# Mutating a nanobody against a response regulator receiver domain

The target is a response regulator receiver domain-containing protein from the Rhizobium/Agrobacterium group.

Target sequence: MKRPTILLLEDQPLVSWDVEEMLRDAGLGEAVMMASCRDAEAWLVDRSPDAAVLDIFLRDGECVEIAETLVRRNIPFVVHSAHSEPSDAHAVFLHGQWISKPADPTELLHAIRLCLLQAHCA

Starting nanobody, numbered sequentially along the chain: QVQLVESGGGLVQAGGSLRLSCAASGAKYPFLSMTWFRQAPGKEREFVAAVNLNFGITTYLPSVKGRFTISRDNAKNTVYLQMSSLKPEDTAVYYCGGLGFDEDDSGKLYTYWGQGTQVTVSS

Folding the sequences together gives this model.
Amino acid sequence: MKRPTILLLEDQPLVSWDVEEMLRDAGLGEAVMMASCRDAEAWLVDRSPDAAVLDIFLRDGECVEIAETLVRRNIPFVVHSAHSEPSDAHAVFLHGQWISKPADPTELLHAIRLCLLQAHCA
Amino acid sequence: QVQLVESGGGLVQAGGSLRLSCAASGAKYPFLSMTWFRQAPGKEREFVAAVNLNFGITTYLPSVKGRFTISRDNAKNTVYLQMSSLKPEDTAVYYCGGLGFDEDDSGKLYTYWGQGTQVTVSS
């Protein structure tokens, strides 16, 4: 059976490692970790994850186009952001589930589980 | 031509309730998500609530969670914001937004905005 693939877009290494470890320990899927919008765009050219965890603000900019691609492909995602709310310029991210940093690990894990269930039932 | 029209605003006393509606018309494609923002005088526009129309996922501004409920009707062309336990700080113009495909078949996404409806909560 194919293990779910979870795109993890996060440029803070300790946060990225914590989320990856959480996913691995829960047996939820394989994290594909990206620290930049450019790397995620390249990966998405010929591949789709089953779910994603996104930070809005990375060092190379805001990943609006990544979120738009996920929405177009009907791929569920969690927004894991230090900002509690987006501006209207970030409306596409409102399509996902919002979890503020720092996240309760249980809350983040539940949000990711819900994404994976929604992708399966879609 | 896509239009979003908010309605249901008005004057209400603190502790009261209002139900806002956002009616969508003219869209070639179904919306993918719908949002509510608000803007109080002298303040920046503030996110209030959103619903993902594919999966029914809702997100709320923390200060309104438990007091406001975003929902939609069976037709999926109208979204509601049920507001209860209203406070004077909820006073604002409330705007509806809709995320959908661009009308010119480019496959690109666009966010459409309504003109807003005034909510005034008196103490």

All structures and binding outcomes here are computed predictions, and none has been tested by experiment.

1. True or false: T35L strengthens binding to the target. Result: True, predicted binding improves greatly. The binder's Thr35, in CDR1, rests against target Leu94, and Leu35 keeps that partner. A longer, wholly nonpolar side chain probably suits this hydrophobic spot better. Nearby, binder Ser33 gains a hydrogen bond to target His95. This variant becomes the best design so far.

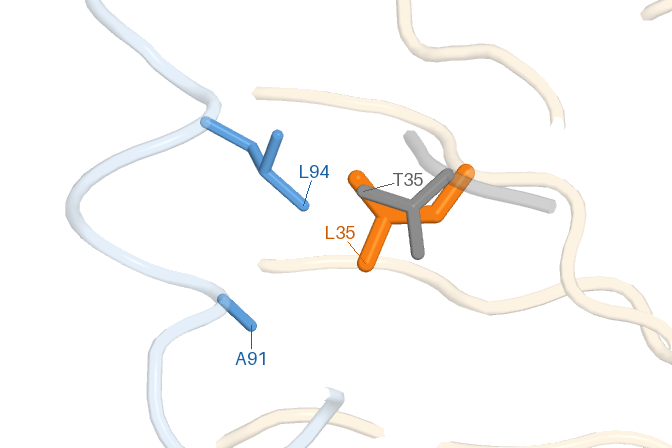
T35L beside target Ala91 and Leu94, with the old side chain in gray, the new one in orange and target residues in blue. Dashes in these pictures mark polar contacts in a single prediction; the text goes by what most predictions agree on, which may be fewer bonds.

2. I'm worried S33N might wreck binding. Should I be? Result: Yes, binding is predicted to worsen sharply. Ser33 in the binder's CDR1 hydrogen-bonds to target His95, whereas Asn33 only grazes target Ala91, Leu94 and His95. Asparagine can also form hydrogen bonds, but its bulkier amide apparently cannot stand in for the small hydroxyl. Ser33 stays.

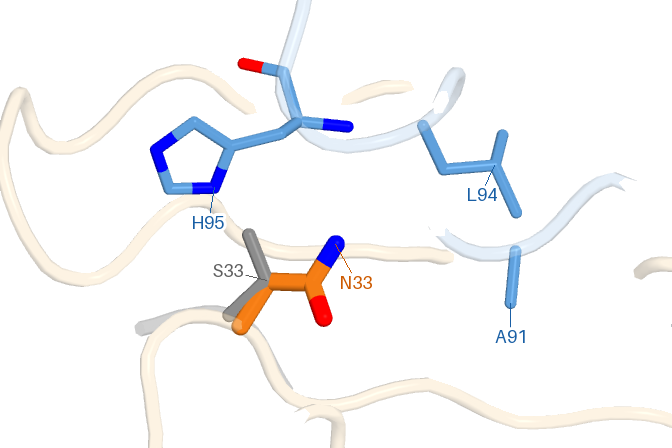
S33N beside target Ala91, Leu94 and His95.

3. True or false: the N52S/T59F variant would outperform the best design so far. Result: False, it is predicted to underperform badly. In the binder's CDR2, Asn52 hydrogen-bonds to the backbone and side chain of target His95, while Thr59 lies against target Trp98. The variant cannot be placed reliably on the target. Serine may be too short to reach His95, or phenylalanine too large for its site, and neither mutation is kept.

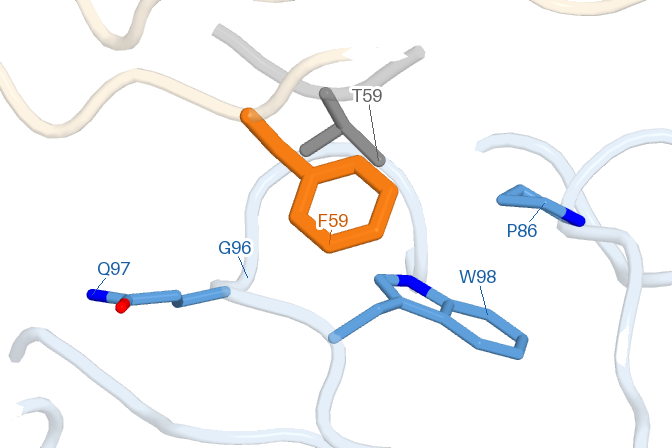
T59F beside target Pro86, Gly96, Gln97 and Trp98.

4. After S33A/F101Y, does the binder bind the target more or less avidly? Result: Much less avidly, the prediction suggests. Alanine lacks the hydroxyl that binder Ser33 offers target His95, and tyrosine adds one to CDR3's Phe101, which only brushes target Arg72. No dependable binding geometry emerges. Losing the serine is a plausible cause, given S33N, but the two mutations cannot be separated. Both are dropped.

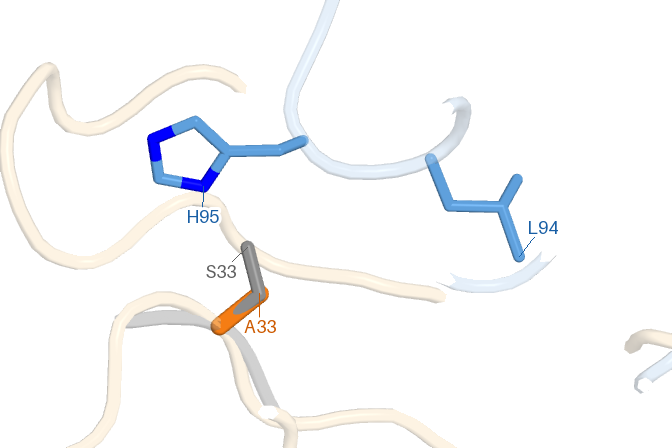
S33A near target Leu94 and His95, with the variant overlaid on the earlier design's pose.

5. Suppose S33Y/F55P were present. Would this nanobody become a poorer binder? Result: Yes, a far poorer one in the prediction. A large ring replaces the binder's small Ser33 at target His95, and proline removes the CDR2 ring that leans on target Gln118. Crowding or a distorted loop could be responsible, although the modelled complex is too uncertain to tell. The variant is set aside.

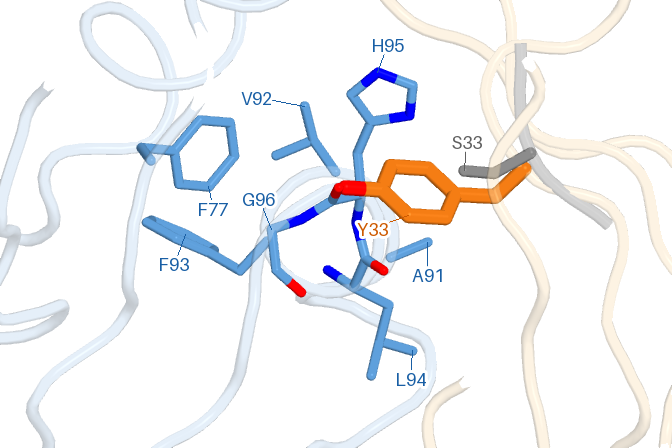
S33Y near target Phe77 and Ala91 through Gly96, with the variant overlaid on the earlier design's pose.

6. Could you help me check whether the N54I version binds better than the best design so far? Result: No, they are predicted to be on par. Binder Asn54, in CDR2, hydrogen-bonds to target Asn74. Ile54 gives up that bond and lies against target His95 instead, so the new packing may roughly repay the lost polar contact. The best design so far is unchanged.

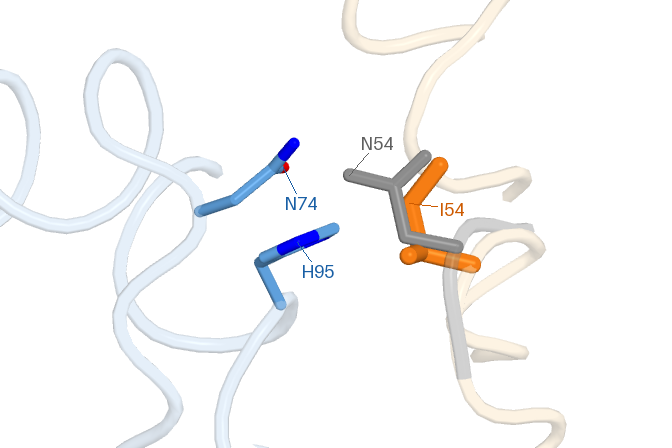
N54I beside target Asn74 and His95.

7. True or false: N52Y/F55H strengthens binding to the target. Result: False; predicted binding gets much weaker. Tyrosine replaces the compact amide that binder Asn52 presents to target His95, and histidine puts a more polar ring where binder Phe55 meets target Gln118. There is no trustworthy placement from which to read new contacts. Disrupted bonding to His95 is a reasonable guess, though either mutation could contribute. Neither is retained.

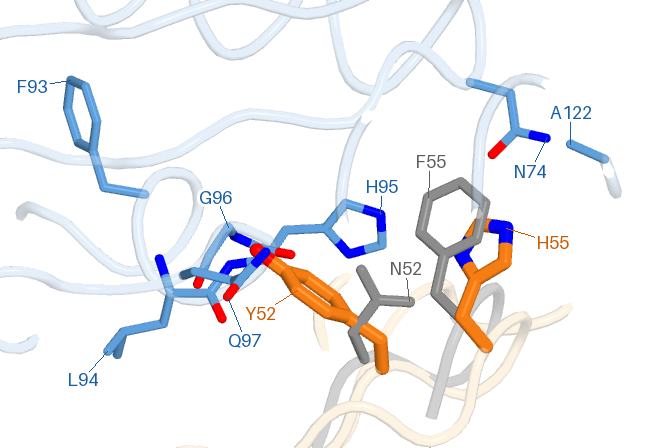
N52Y/F55H near target Asn74, Leu94, His95 and Gln97, with the variant overlaid on the earlier design's pose.

8. Should I worry that L32G might wreck binding? Result: Yes, binding is predicted to suffer greatly. The binder's Leu32, in CDR1, hydrogen-bonds to target His95 through its backbone. Glycine could in principle do the same, yet the variant finds no convincing position on the target. Its extra flexibility, or the missing leucine bulk, may unsettle the loop that holds this backbone in place. Leu32 stays.

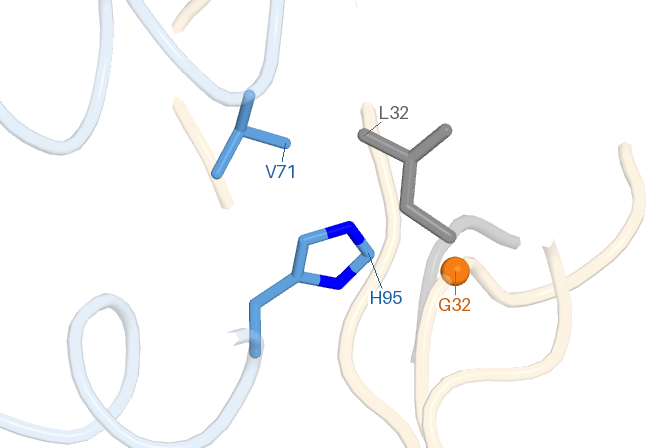
L32G beside target Val71 and His95.

9. True or false: the F55Y/T59I variant would outperform the best design so far. Result: False, it is expected to fall far short. Binder Tyr55 keeps the contact with target Gln118 and adds hydrogen bonds to the backbone and side chain of target Asn74. Binder Ile59 keeps target Trp98 and also reaches target Leu94. These apparent gains do not explain the outcome, a reminder that more contacts need not mean a better interface. Both mutations are discarded.

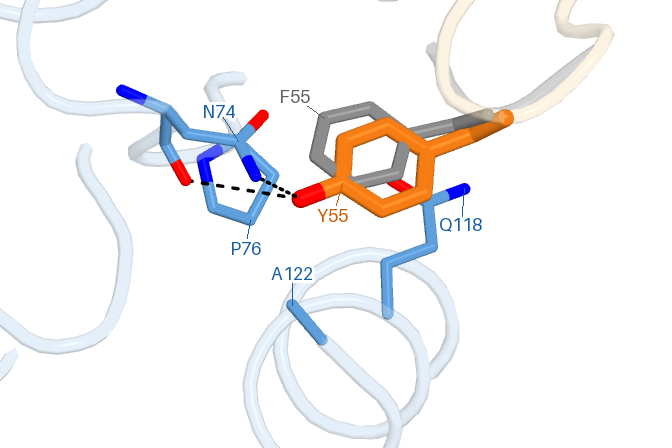
F55Y beside target Asn74, Pro76, Gln118 and Ala122.

10. After L32F/L109E, does the binder hold the target more or less avidly? Result: Far less avidly, as modelled. Leu109 in the binder's CDR3 sits against target Glu68 and Val71, so glutamate would bring a negative charge next to an acid and a nonpolar side chain. Phenylalanine also enlarges binder residue 32, whose backbone bonds to target His95. Repulsion and crowding are both possible, but the variant's placement is unresolved. Both leucines remain.

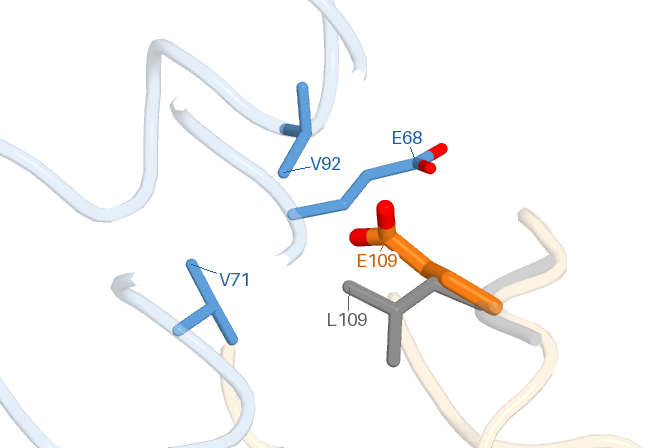
L109E near target Glu68, Val71 and Val92, with the variant overlaid on the earlier design's pose.

11. Suppose A50F were present. Would this nanobody become a poorer binder? Result: Yes, it is predicted to be much poorer. Binder Ala50, in CDR2, makes only glancing contact with target Leu94. With phenylalanine there, no reliable complex is obtained, perhaps because the ring has no room. A light contact does not necessarily signal a cavity to fill. Ala50 stays.

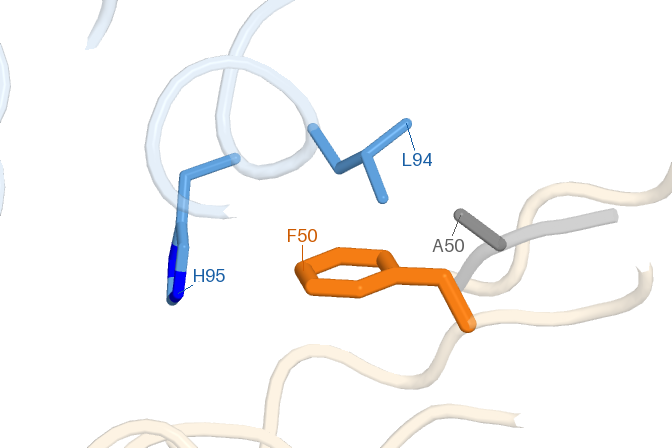
A50F beside target Leu94 and His95.

12. I would be grateful for a second opinion: is the L35T/G100N/G107D version a better binder than the best design so far? Result: No, its computed binding is far poorer. Binder Thr35 still touches target Leu94, but the bond from binder Ser33 to target His95 disappears. In CDR3, residue 100 has no steady target contact before or after, while residue 107 goes from grazing target Arg72 to a backbone hydrogen bond with it. Undoing T35L probably costs much of what variant 1 gains, though replacing the glycines may matter too. None of these mutations is kept.

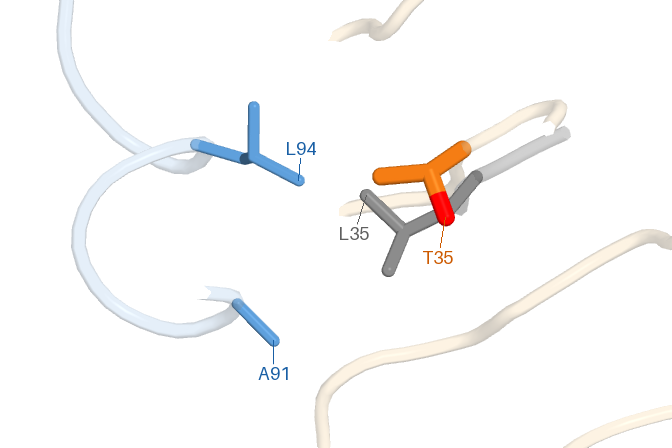
L35T beside target Ala91 and Leu94.

13. True or false: N54I/T59N strengthens binding to the target. Result: True, predicted binding improves. Where binder Thr59 simply rests on target Trp98, Asn59 hydrogen-bonds to the backbone of target Leu94, Gly96 and Trp98 while lying against Leu94 and Trp98. Binder Ile54 loses the bond to target Asn74 and only skims His95, and binder Leu35 gains contact with target Ala91. Because N54I alone is neutral in variant 6, the new amide at position 59 is the likelier source of the gain. Both mutations enter the best design so far.

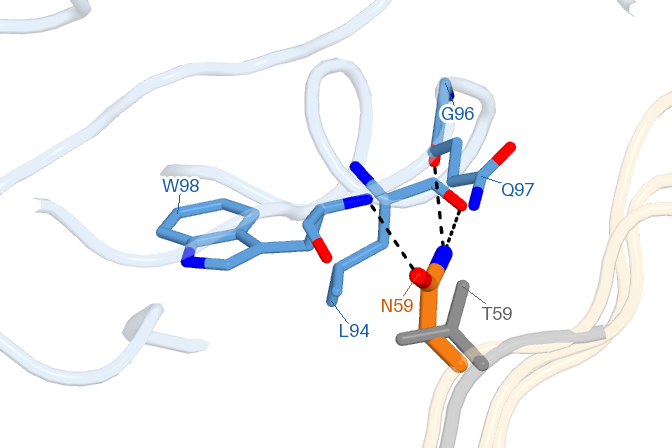
T59N beside target Leu94, Gly96, Gln97 and Trp98.

14. I'm worried F31I/I57T/K108S might wreck binding. Should I be? Result: No, it is predicted to enhance binding. Binder residues 31 in CDR1 and 108 in CDR3 have no lasting target contact in either form. In CDR2, Ile57 presses on target Gln97, whereas the smaller, more polar Thr57 lightly touches target Gln97, Leu114 and Gln118. The binder's framework Arg45 also gains packing against target Asp88. The contacts give no clear explanation, and no single mutation can take the credit. All three are carried forward in the best design so far.

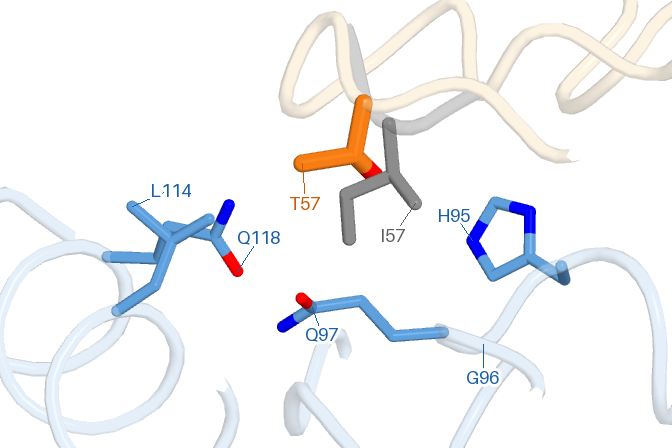
I57T beside target Gln97, Leu114 and Gln118.

15. True or false: the L99I variant would outperform the best design so far. Result: False, the two are predicted to tie. Leu99 in the binder's CDR3 contacts target Val92 and His95. Ile99 retains only Val92, and binder Leu35 loses its contact with target Ala91. Keeping a hydrophobic side chain against Val92 may be enough here. With no gain, Leu99 stays.

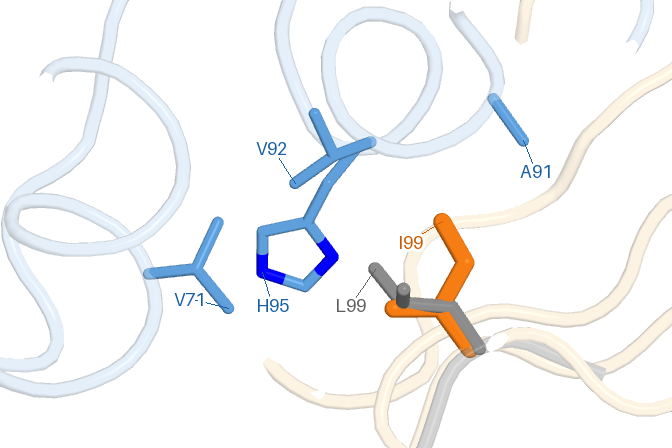
L99I beside target Val71, Ala91, Val92 and His95.

16. After N52T/T57L, does the binder bind the target more or less avidly? Result: Much less avidly, according to the prediction. Binder Thr52 still touches target His95 but makes none of Asn52's hydrogen bonds to it. Binder Leu57 settles against target Gln97, which Thr57 only brushes. The lost bonds are the likelier cause, consistent with variants 3 and 7, although Asn52 is never mutated alone. Neither mutation is adopted.

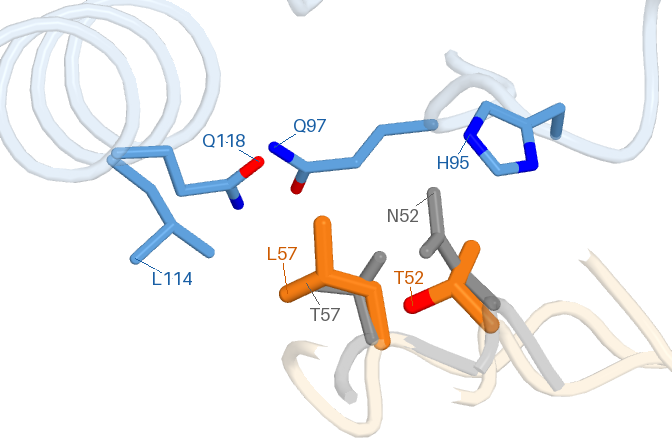
N52T/T57L beside target His95, Gln97, Leu114 and Gln118.

17. Suppose L109V were present. Would this nanobody become a poorer binder? Result: No, it is expected to be about as good as before. Binder Leu109 spans target Glu68, Val71 and Arg72, while the shorter valine reaches only Glu68. A new backbone hydrogen bond from binder Gly107 to target Arg72 may offset the lost packing. Leu109 is retained.

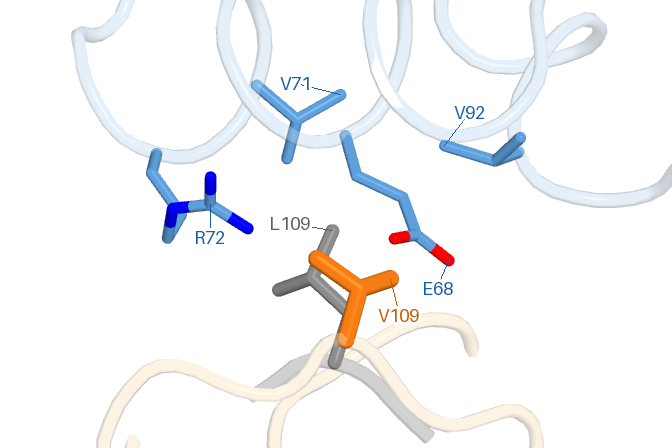
L109V beside target Glu68, Val71, Arg72 and Val92.

The best design overall is variant 14, which carries F31I/T35L/N54I/I57T/T59N/K108S and is predicted to bind far better than the starting nanobody, with a confidently modelled interface.

Final sequence: QVQLVESGGGLVQAGGSLRLSCAASGAKYPILSMLWFRQAPGKEREFVAAVNLIFGTTNYLPSVKGRFTISRDNAKNTVYLQMSSLKPEDTAVYYCGGLGFDEDDSGSLYTYWGQGTQVTVSS

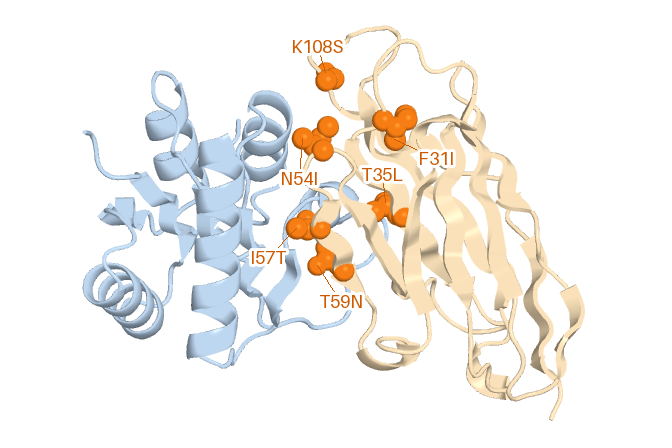
The final complex, with the target in pale blue, the binder in pale orange and the side chains that differ from the start as orange spheres.

What does this target want from a binder? The predictions favor hydrophobic packing around target Leu94, together with compact hydrogen-bonding side chains around His95 and the neighboring backbone. On the binder, that means leucine at position 35 against target Ala91 and Leu94, serine at 33 and asparagine at 52 for target His95, and asparagine at 59 for the backbone of target Leu94, Gly96 and Trp98.

Around this center, the favored design keeps binder Phe55 against target Pro76 and Gln118, binder Leu99 against target Val92 and His95, and binder Leu109 against target Glu68, Val71 and Arg72. Isoleucine at 99 or valine at 109 is tolerated. The binder's framework also takes part, though no variant tests it: Phe37 and Phe47 flank target Leu94, while Trp113 and a salt bridge from Arg45 engage target Asp88.

The predictions argue against replacing binder Ser33, putting glycine at position 32 or placing a large ring at 50. Variants that replace Asn52 or Phe55, put a larger hydrophobic residue at 59 or put an acid at 109 also fare much worse, but those warnings are less certain because each comes from mutations made in combination.